# Side-chain replacements in a nanobody against a DUF4296 protein

The target was a DUF4296 domain-containing protein from Bacteroidota, possibly a single domain of it.

Target sequence: MKKALVVGLVLLSVVSCNKETPVEKSISNYVQTSFKDPSSYEKISIAVLDTVTVAKKIKTYEDRGVSHEQFDNEPKDKFLYYTISHKYRANNSFGALMIYDDIVSMDKDLKITGSHSVDE

Starting nanobody, with both chains numbered sequentially: QVQLVESGGGLVQPGGSLRLSCAASGFTGDLFALGWYRQAPGKQRELVARFIEGGIIKYADSVKGRFTISGDNAKNTVYLQMNSLKPEDTAVYYCNAVEMDWDGPGKSYTYWGQGTQVTVSS

The two are predicted to dock like this:
Amino acid sequence: MKKALVVGLVLLSVVSCNKETPVEKSISNYVQTSFKDPSSYEKISIAVLDTVTVAKKIKTYEDRGVSHEQFDNEPKDKFLYYTISHKYRANNSFGALMIYDDIVSMDKDLKITGSHSVDE
Amino acid sequence: QVQLVESGGGLVQPGGSLRLSCAASGFTGDLFALGWYRQAPGKQRELVARFIEGGIIKYADSVKGRFTISGDNAKNTVYLQMNSLKPEDTAVYYCNAVEMDWDGPGKSYTYWGQGTQVTVSS
Repeated sequence: MKKALVVGLVLLSVVSCNKETPVEKSISNYVQTSFKDPSSYEKISIAVLDTVTVAKKIKTYEDRGVSHEQFDNEPKDKFLYYTISHKYRANNSFGALMIYDDIVSMDKDLKITGSHSVDE
Repeated sequence: QVQLVESGGGLVQPGGSLRLSCAASGFTGDLFALGWYRQAPGKQRELVARFIEGGIIKYADSVKGRFTISGDNAKNTVYLQMNSLKPEDTAVYYCNAVEMDWDGPGKSYTYWGQGTQVTVSS
């Protein structure tokens, strides 16, 4: 009896193919809890830019001409964070609609650990 | 301890070139951004060029096509190559870094060098 009901629910859920990714859900929760005016928020794009390891940080530092001694004794394949591009519209504190371009970092559990504007 | 030490400023004629250097060291956190700002007398400090996390390089519109930011790992130095210099480029140029502490609640720390004077004059 309950198996037929589950089959019906599964068929309906297949029609809903455009569900939020886990990264998008994490950013949506952050918008709802941390933005001054969440109702003004309109996503433009969310994209994972990189999975950052110690090896990638070392390469980045080398390319930028910066010493990387803090990473030299770490396992090179050690995960550090994801880097995400978050572009959106939202009201600023004066109520004017603005376009934002942020770089977001997330830990292995997809919790936001930082956000910083490309333009700041 | 973070240290940012600029060099390479000087006096140059319009149309000339200079290369600024910044020796950047002592980071213990995660380097989010590294680059150059400038401040002309009586004006606010403004972005010139910087590296940003995620492989992004940002230039001010006023310097695009004339200035290039780059790094040299062998010398632990970030450079600003300034070509086709104009009198409007006259300013003190500052190396700037933003470091993020991923262990805490997403705090960031901003560091400034002492600055190097660039003067573009006939």

All structures and binding outcomes here are computational predictions, and none came from an assay.

## Threonine in place of Ile52

With threonine in place of Ile52 in CDR2, predicted affinity sank below that of the starting design, which remained the running best. Isoleucine had packed against target Val118 while its backbone hydrogen-bonded to Arg64. The mutant had no reliable pose, perhaps because threonine was too short to cover the valine.

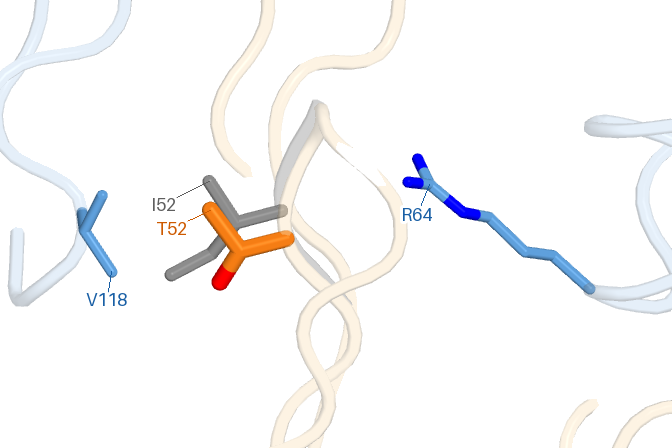
Threonine in place of Ile52 near target Arg64 and Val118, with the old side chain gray, the new one orange and target residues blue. Dashes in these pictures mark polar contacts in a single prediction; only those that persist from model to model count as bonds in the text.

## Asparagine in place of Lys58

Modelled affinity held when asparagine replaced Lys58 in CDR2, and lysine stayed. A salt bridge with target Asp119 gave way to a hydrogen bond with the backbone of Val118, suggesting that a neutral polar contact could substitute for the charge pair.

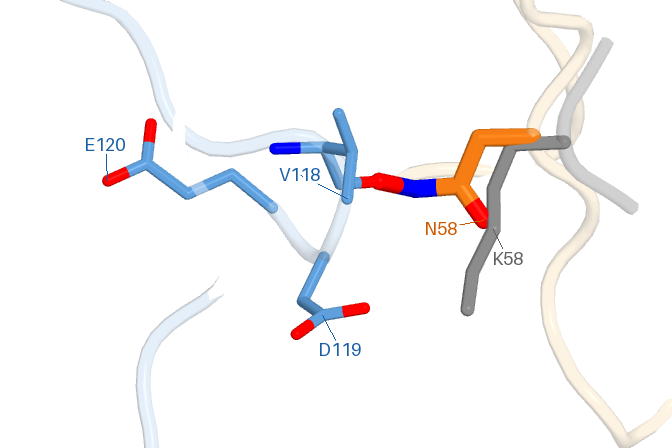
Asparagine in place of Lys58, beside target Val118, Asp119 and Glu120.

## Isoleucine in place of Val98

Isoleucine in place of Val98 in CDR3 had a neutral effect on predicted binding and was not kept. Valine had only grazed target His116, and isoleucine made no lasting contact.

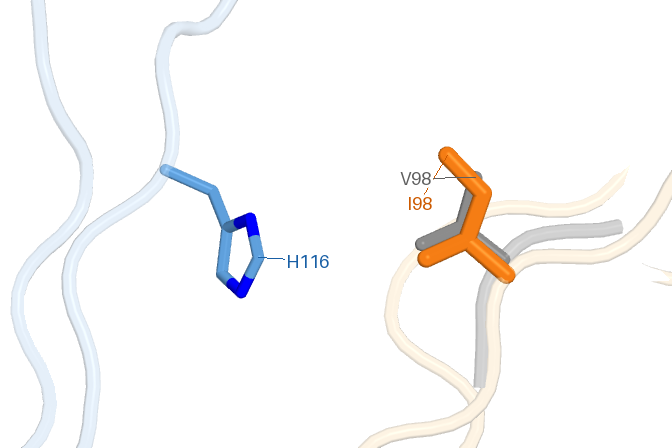
Isoleucine in place of Val98, near target His116.

## Glutamine in place of Ile52

The mutant with glutamine in place of Ile52 was computed to be equivalent to the running best, so isoleucine stayed. Glutamine preserved the Val118 packing and the backbone bond to Arg64, and framework Asn73 gained a hydrogen bond to the backbone of target Val66. Set beside threonine, this suggested that reach mattered more than a purely nonpolar side chain.

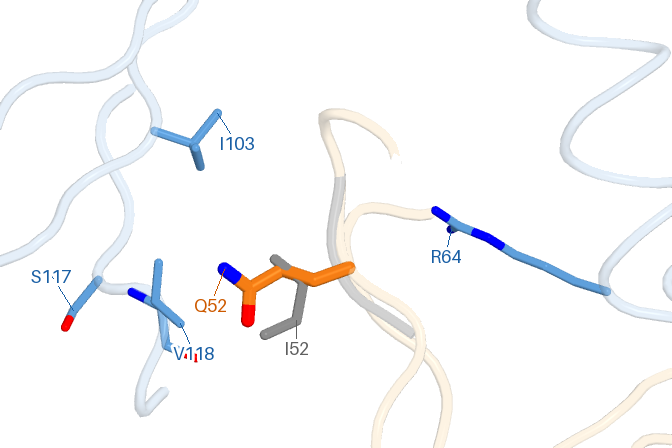
Glutamine in place of Ile52, with target Arg64, Ile103, Ser117 and Val118.

## Valine in place of Phe51

Relative to the running best, valine in place of Phe51 in CDR2 lowered predicted affinity and was dropped. The ring had rested against target Arg64, and the mutant found no dependable pose. Valine probably offered too little surface to the long arginine side chain.

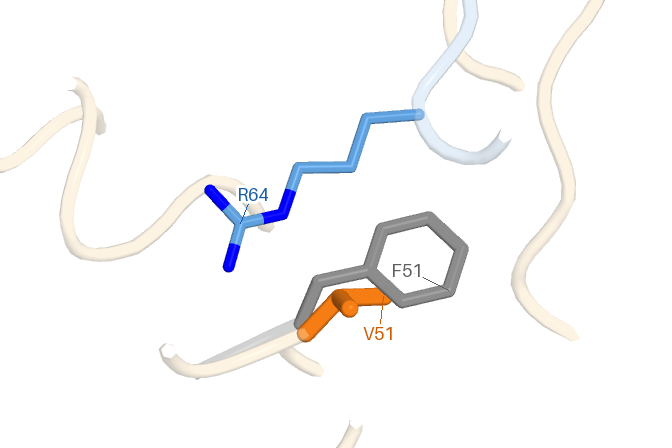
Valine in place of Phe51, beside target Arg64.

## Asparagine in place of Phe32

With asparagine in place of Phe32 in CDR1, affinity probably fell below the running best, and phenylalanine stayed. Its ring had packed against Ile103 and His116 on the target's strands. The mutant's placement was uncertain, plausibly because a small amide could not cover that patch.

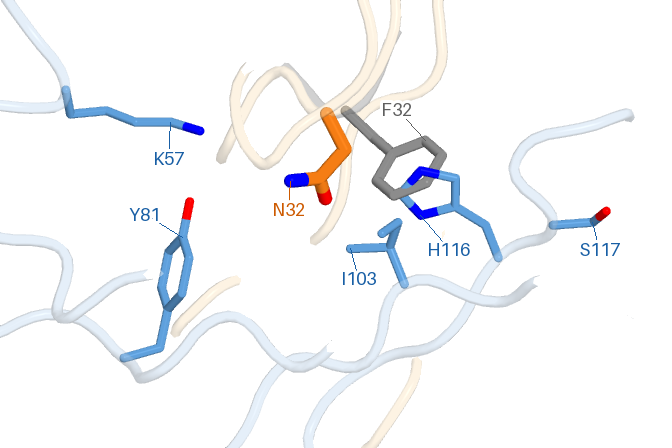
Asparagine in place of Phe32, with target Lys57, Tyr81, Ile103, His116 and Ser117.

## Arginine in place of Gly106

As a result of arginine in place of Gly106 in CDR3, predicted affinity increased greatly, and this mutant became the running best. Glycine had merely brushed target Thr113. Arginine packed against Tyr81, Thr113 and Gly114, hydrogen-bonded to Ser105, and made a backbone-to-backbone bond with Thr113.

Elsewhere in the loop, Trp102 gained packing against target Lys57 and a hydrogen bond to Gln70, while Ser108 bonded to target His116. A long side chain with a polar tip apparently anchored CDR3 on the strands and helped its neighbours engage.

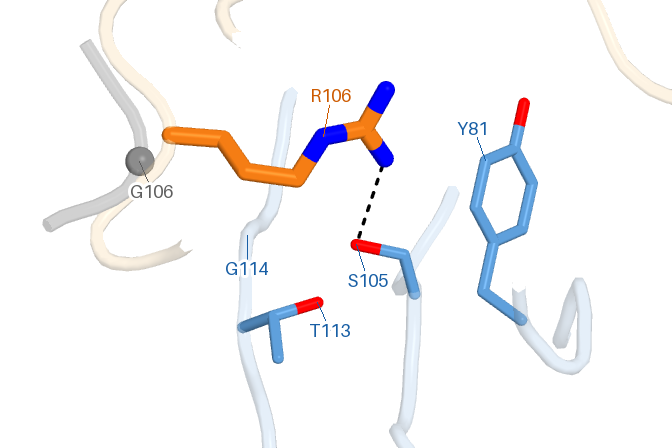
Arginine in place of Gly106, with target Tyr81, Ser105, Thr113 and Gly114.

## Leucine in place of Gly29

The effect of leucine in place of Gly29 in CDR1 on modelled binding was strongly negative, and it was discarded. Glycine's backbone had hydrogen-bonded to target Tyr61 and Gln70, whereas the mutant had no credible pose. Such a close approach probably left no room for a bulky side chain.

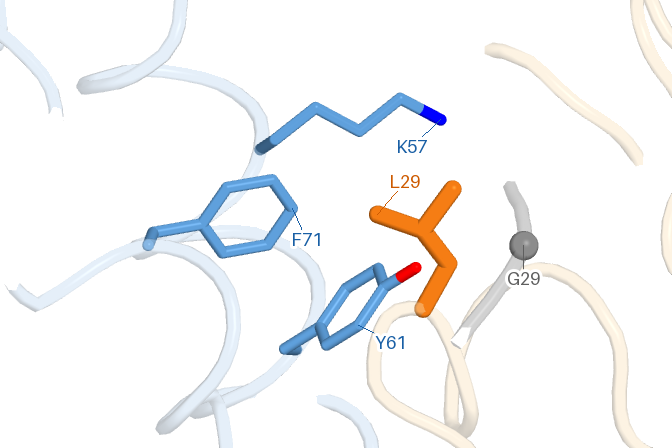
Leucine in place of Gly29, laid onto the earlier design's pose, with target Lys57, Tyr61 and Phe71.

## Isoleucine in place of Val98, alongside Arg106

Isoleucine in place of Val98, now with Arg106 present, was predicted to match the running best and was not adopted. In this background both side chains packed against target His116, but the mutant lost the contacts that binder Met100 and Ser108 had made with that histidine. The extra carbon brought no apparent net benefit.

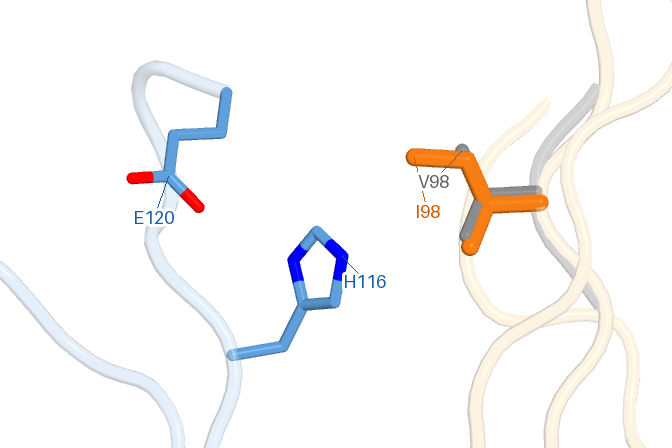
Isoleucine in place of Val98, with target His116 and Glu120.

## Leucine in place of Met100

Against the running best, leucine in place of Met100 in CDR3 raised predicted affinity, and it was carried forward. Both side chains packed against target His116, but the surrounding contacts shifted. The backbone bond of binder Arg106 moved from target Thr113 to His116, Ser108 switched from His116 to Glu120, and Ile56 lost its packing against target Ile103. The less flexible leucine may have seated the loop better, though the contacts alone did not explain the gain.

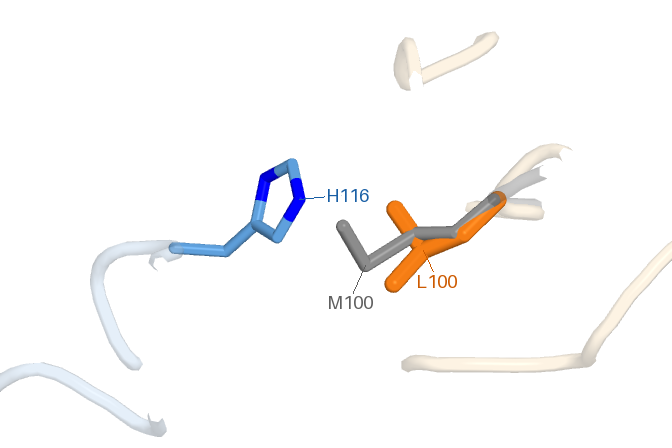
Leucine in place of Met100, beside target His116.

## Leucine in place of Ile56

With leucine in place of Ile56 in CDR2, affinity probably stayed level with the running best, which was unchanged. Isoleucine had lightly touched target Leu49, Ile103 and Val118, and leucine was just as marginal against Arg64, Ile103 and Val118.

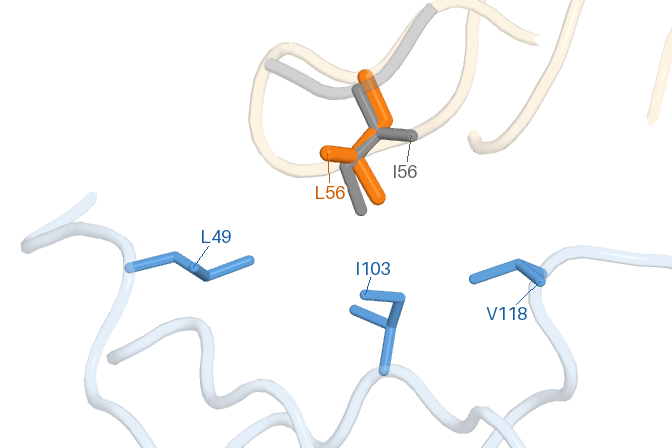
Leucine in place of Ile56, with target Leu49, Ile103 and Val118.

## Isoleucine in place of Gly54

Computed affinity held with isoleucine in place of Gly54 in CDR2, and glycine stayed. Faint contacts with target Leu49 and Thr83 gave way to packing against Val52 and Thr60. However, binder Glu53 lost its hydrogen bond to Thr83 and took over the backbone bond to Arg64 from Ile52. The gains and losses seemed to cancel.

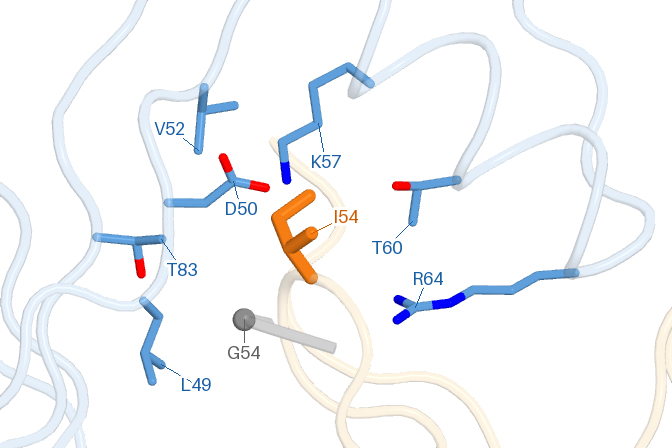
Isoleucine in place of Gly54, with target residues including Leu49, Val52, Thr60, Arg64 and Thr83.

## Serine in place of Leu100

Serine in place of Leu100 had a strongly negative effect on predicted binding and was rejected. It hydrogen-bonded to target His116 instead of packing against it. The backbone bond of binder Arg106 returned from His116 to Thr113, and Ser108 lost its bond to Glu120. Since the methionine design had also bonded to Thr113, the likelier cause was the loss of nonpolar cover over the histidine.

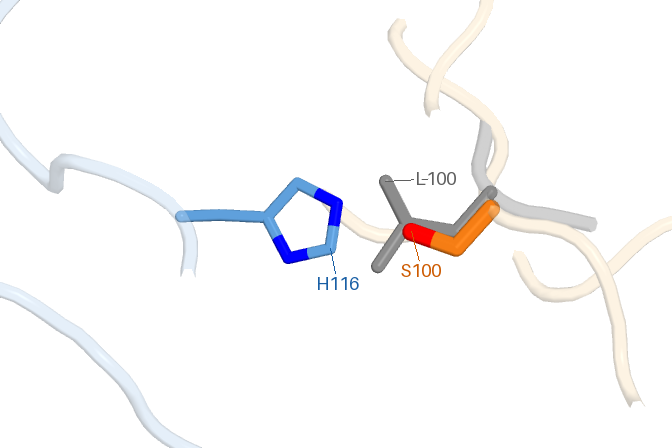
Serine in place of Leu100, beside target His116.

## Leucine in place of Gly29, alongside Leu100

Leucine in place of Gly29, now with Leu100 and Arg106 present, was modelled as far worse than the running best and was not kept. Glycine had still bonded through its backbone to target Tyr61 and Gln70, and the mutant again lacked a trustworthy pose. The changes in CDR3 apparently could not offset crowding in CDR1.

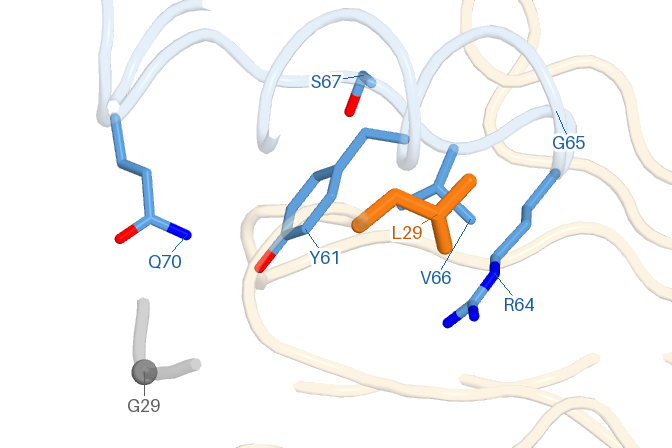
Leucine in place of Gly29, laid onto the earlier design's pose, with target Tyr61, Arg64 through Ser67, and Gln70.

## Proline in place of Arg106

From the baseline of the running best, proline in place of Arg106 sharply lowered predicted affinity, so arginine stayed. It had packed against target Thr113 and Gly114 and bonded through its backbone to His116. The mutant could not be placed reliably. Proline lacks both arginine's reach and a backbone NH, and it stiffens a loop; any of these could have contributed.

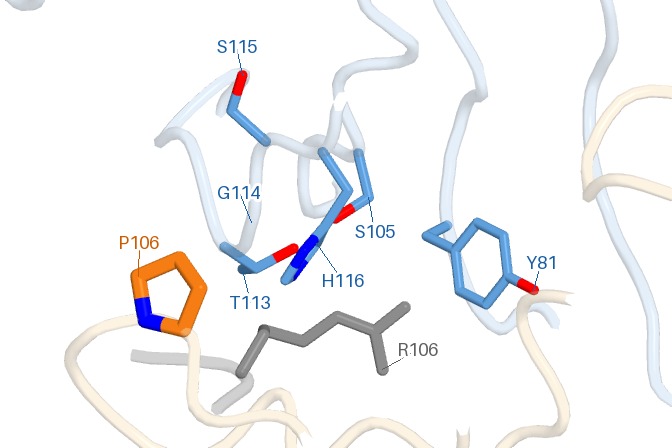
Proline in place of Arg106, with target Tyr81, Ser105 and Thr113 through His116.

## Serine in place of Phe27

With serine in place of Phe27 in CDR1, affinity probably remained level with the running best, and phenylalanine was retained. Packing against target Val66 and a backbone bond to Gln70 dwindled to glancing contacts with Tyr61 and Gln70, while framework Asn76 gained packing against target Ser67. The ring appeared dispensable.

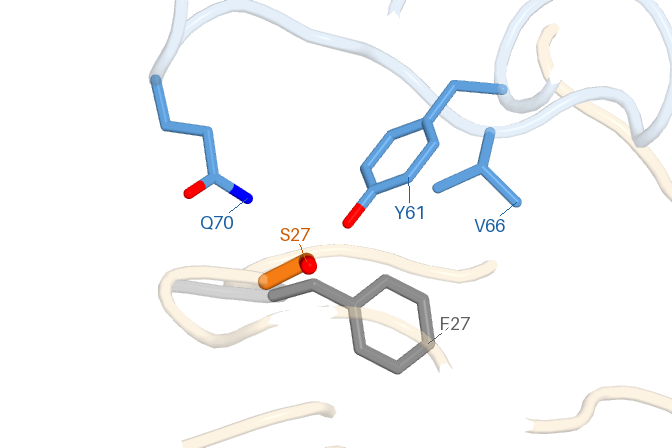
Serine in place of Phe27, with target Tyr61, Val66 and Gln70.

## Lysine in place of Phe51

Predicted affinity held with lysine in place of Phe51, and the running best stood. Lysine kept the packing against target Arg64 and added a salt bridge with Asp63. Binder Leu31 gained a backbone bond to Arg64, Leu34 packed against it, and Gly71 made a backbone-to-backbone bond with Asp63, all without net benefit. Together with valine, this suggested a need for length rather than an aromatic ring.

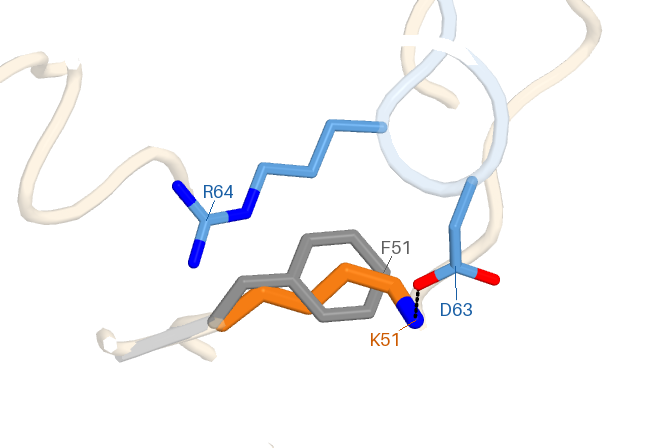
Lysine in place of Phe51, with target Asp63 and Arg64.

## The final design and what the target wants

The overall best design carried arginine in place of Gly106 and leucine in place of Met100. It was predicted to bind far better than the start, with a confidently modelled interface.

Final sequence: QVQLVESGGGLVQPGGSLRLSCAASGFTGDLFALGWYRQAPGKQRELVARFIEGGIIKYADSVKGRFTISGDNAKNTVYLQMNSLKPEDTAVYYCNAVELDWDGPRKSYTYWGQGTQVTVSS

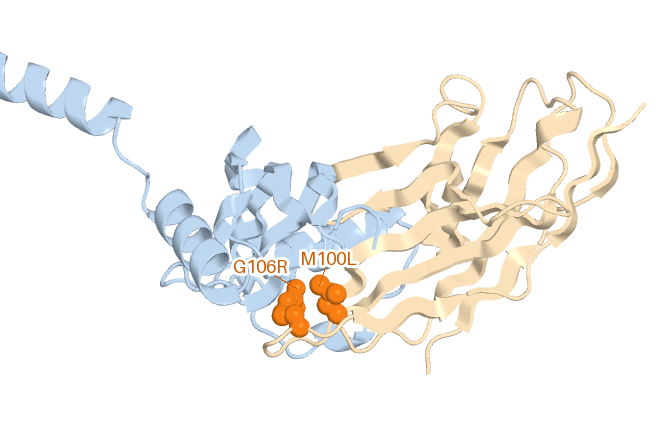
The whole final complex, with the target pale blue, the binder pale orange and the side chains that differ from the start as orange spheres.

The predictions favored a CDR3 anchored on the target's strands, with arginine at binder position 106 against Thr113 and Gly114, and leucine at 100 against His116. They also favored Phe32 over target Ile103 and His116, a long side chain at 51 against Arg64, and isoleucine or glutamine at 52 against Val118. Glycine at 29 suited the close backbone approach to Tyr61 and Gln70.

Binder Asp30 and Glu53 formed salt bridges with target Lys57 and hydrogen bonds with Tyr81, but neither was replaced, so their importance remained untested. Positions 27, 54, 56, 58 and 98 tolerated the replacements tried without predicted gain. The predictions argued against bulk at 29, proline at 106, and shorter side chains at 32, 51, 52 and 100.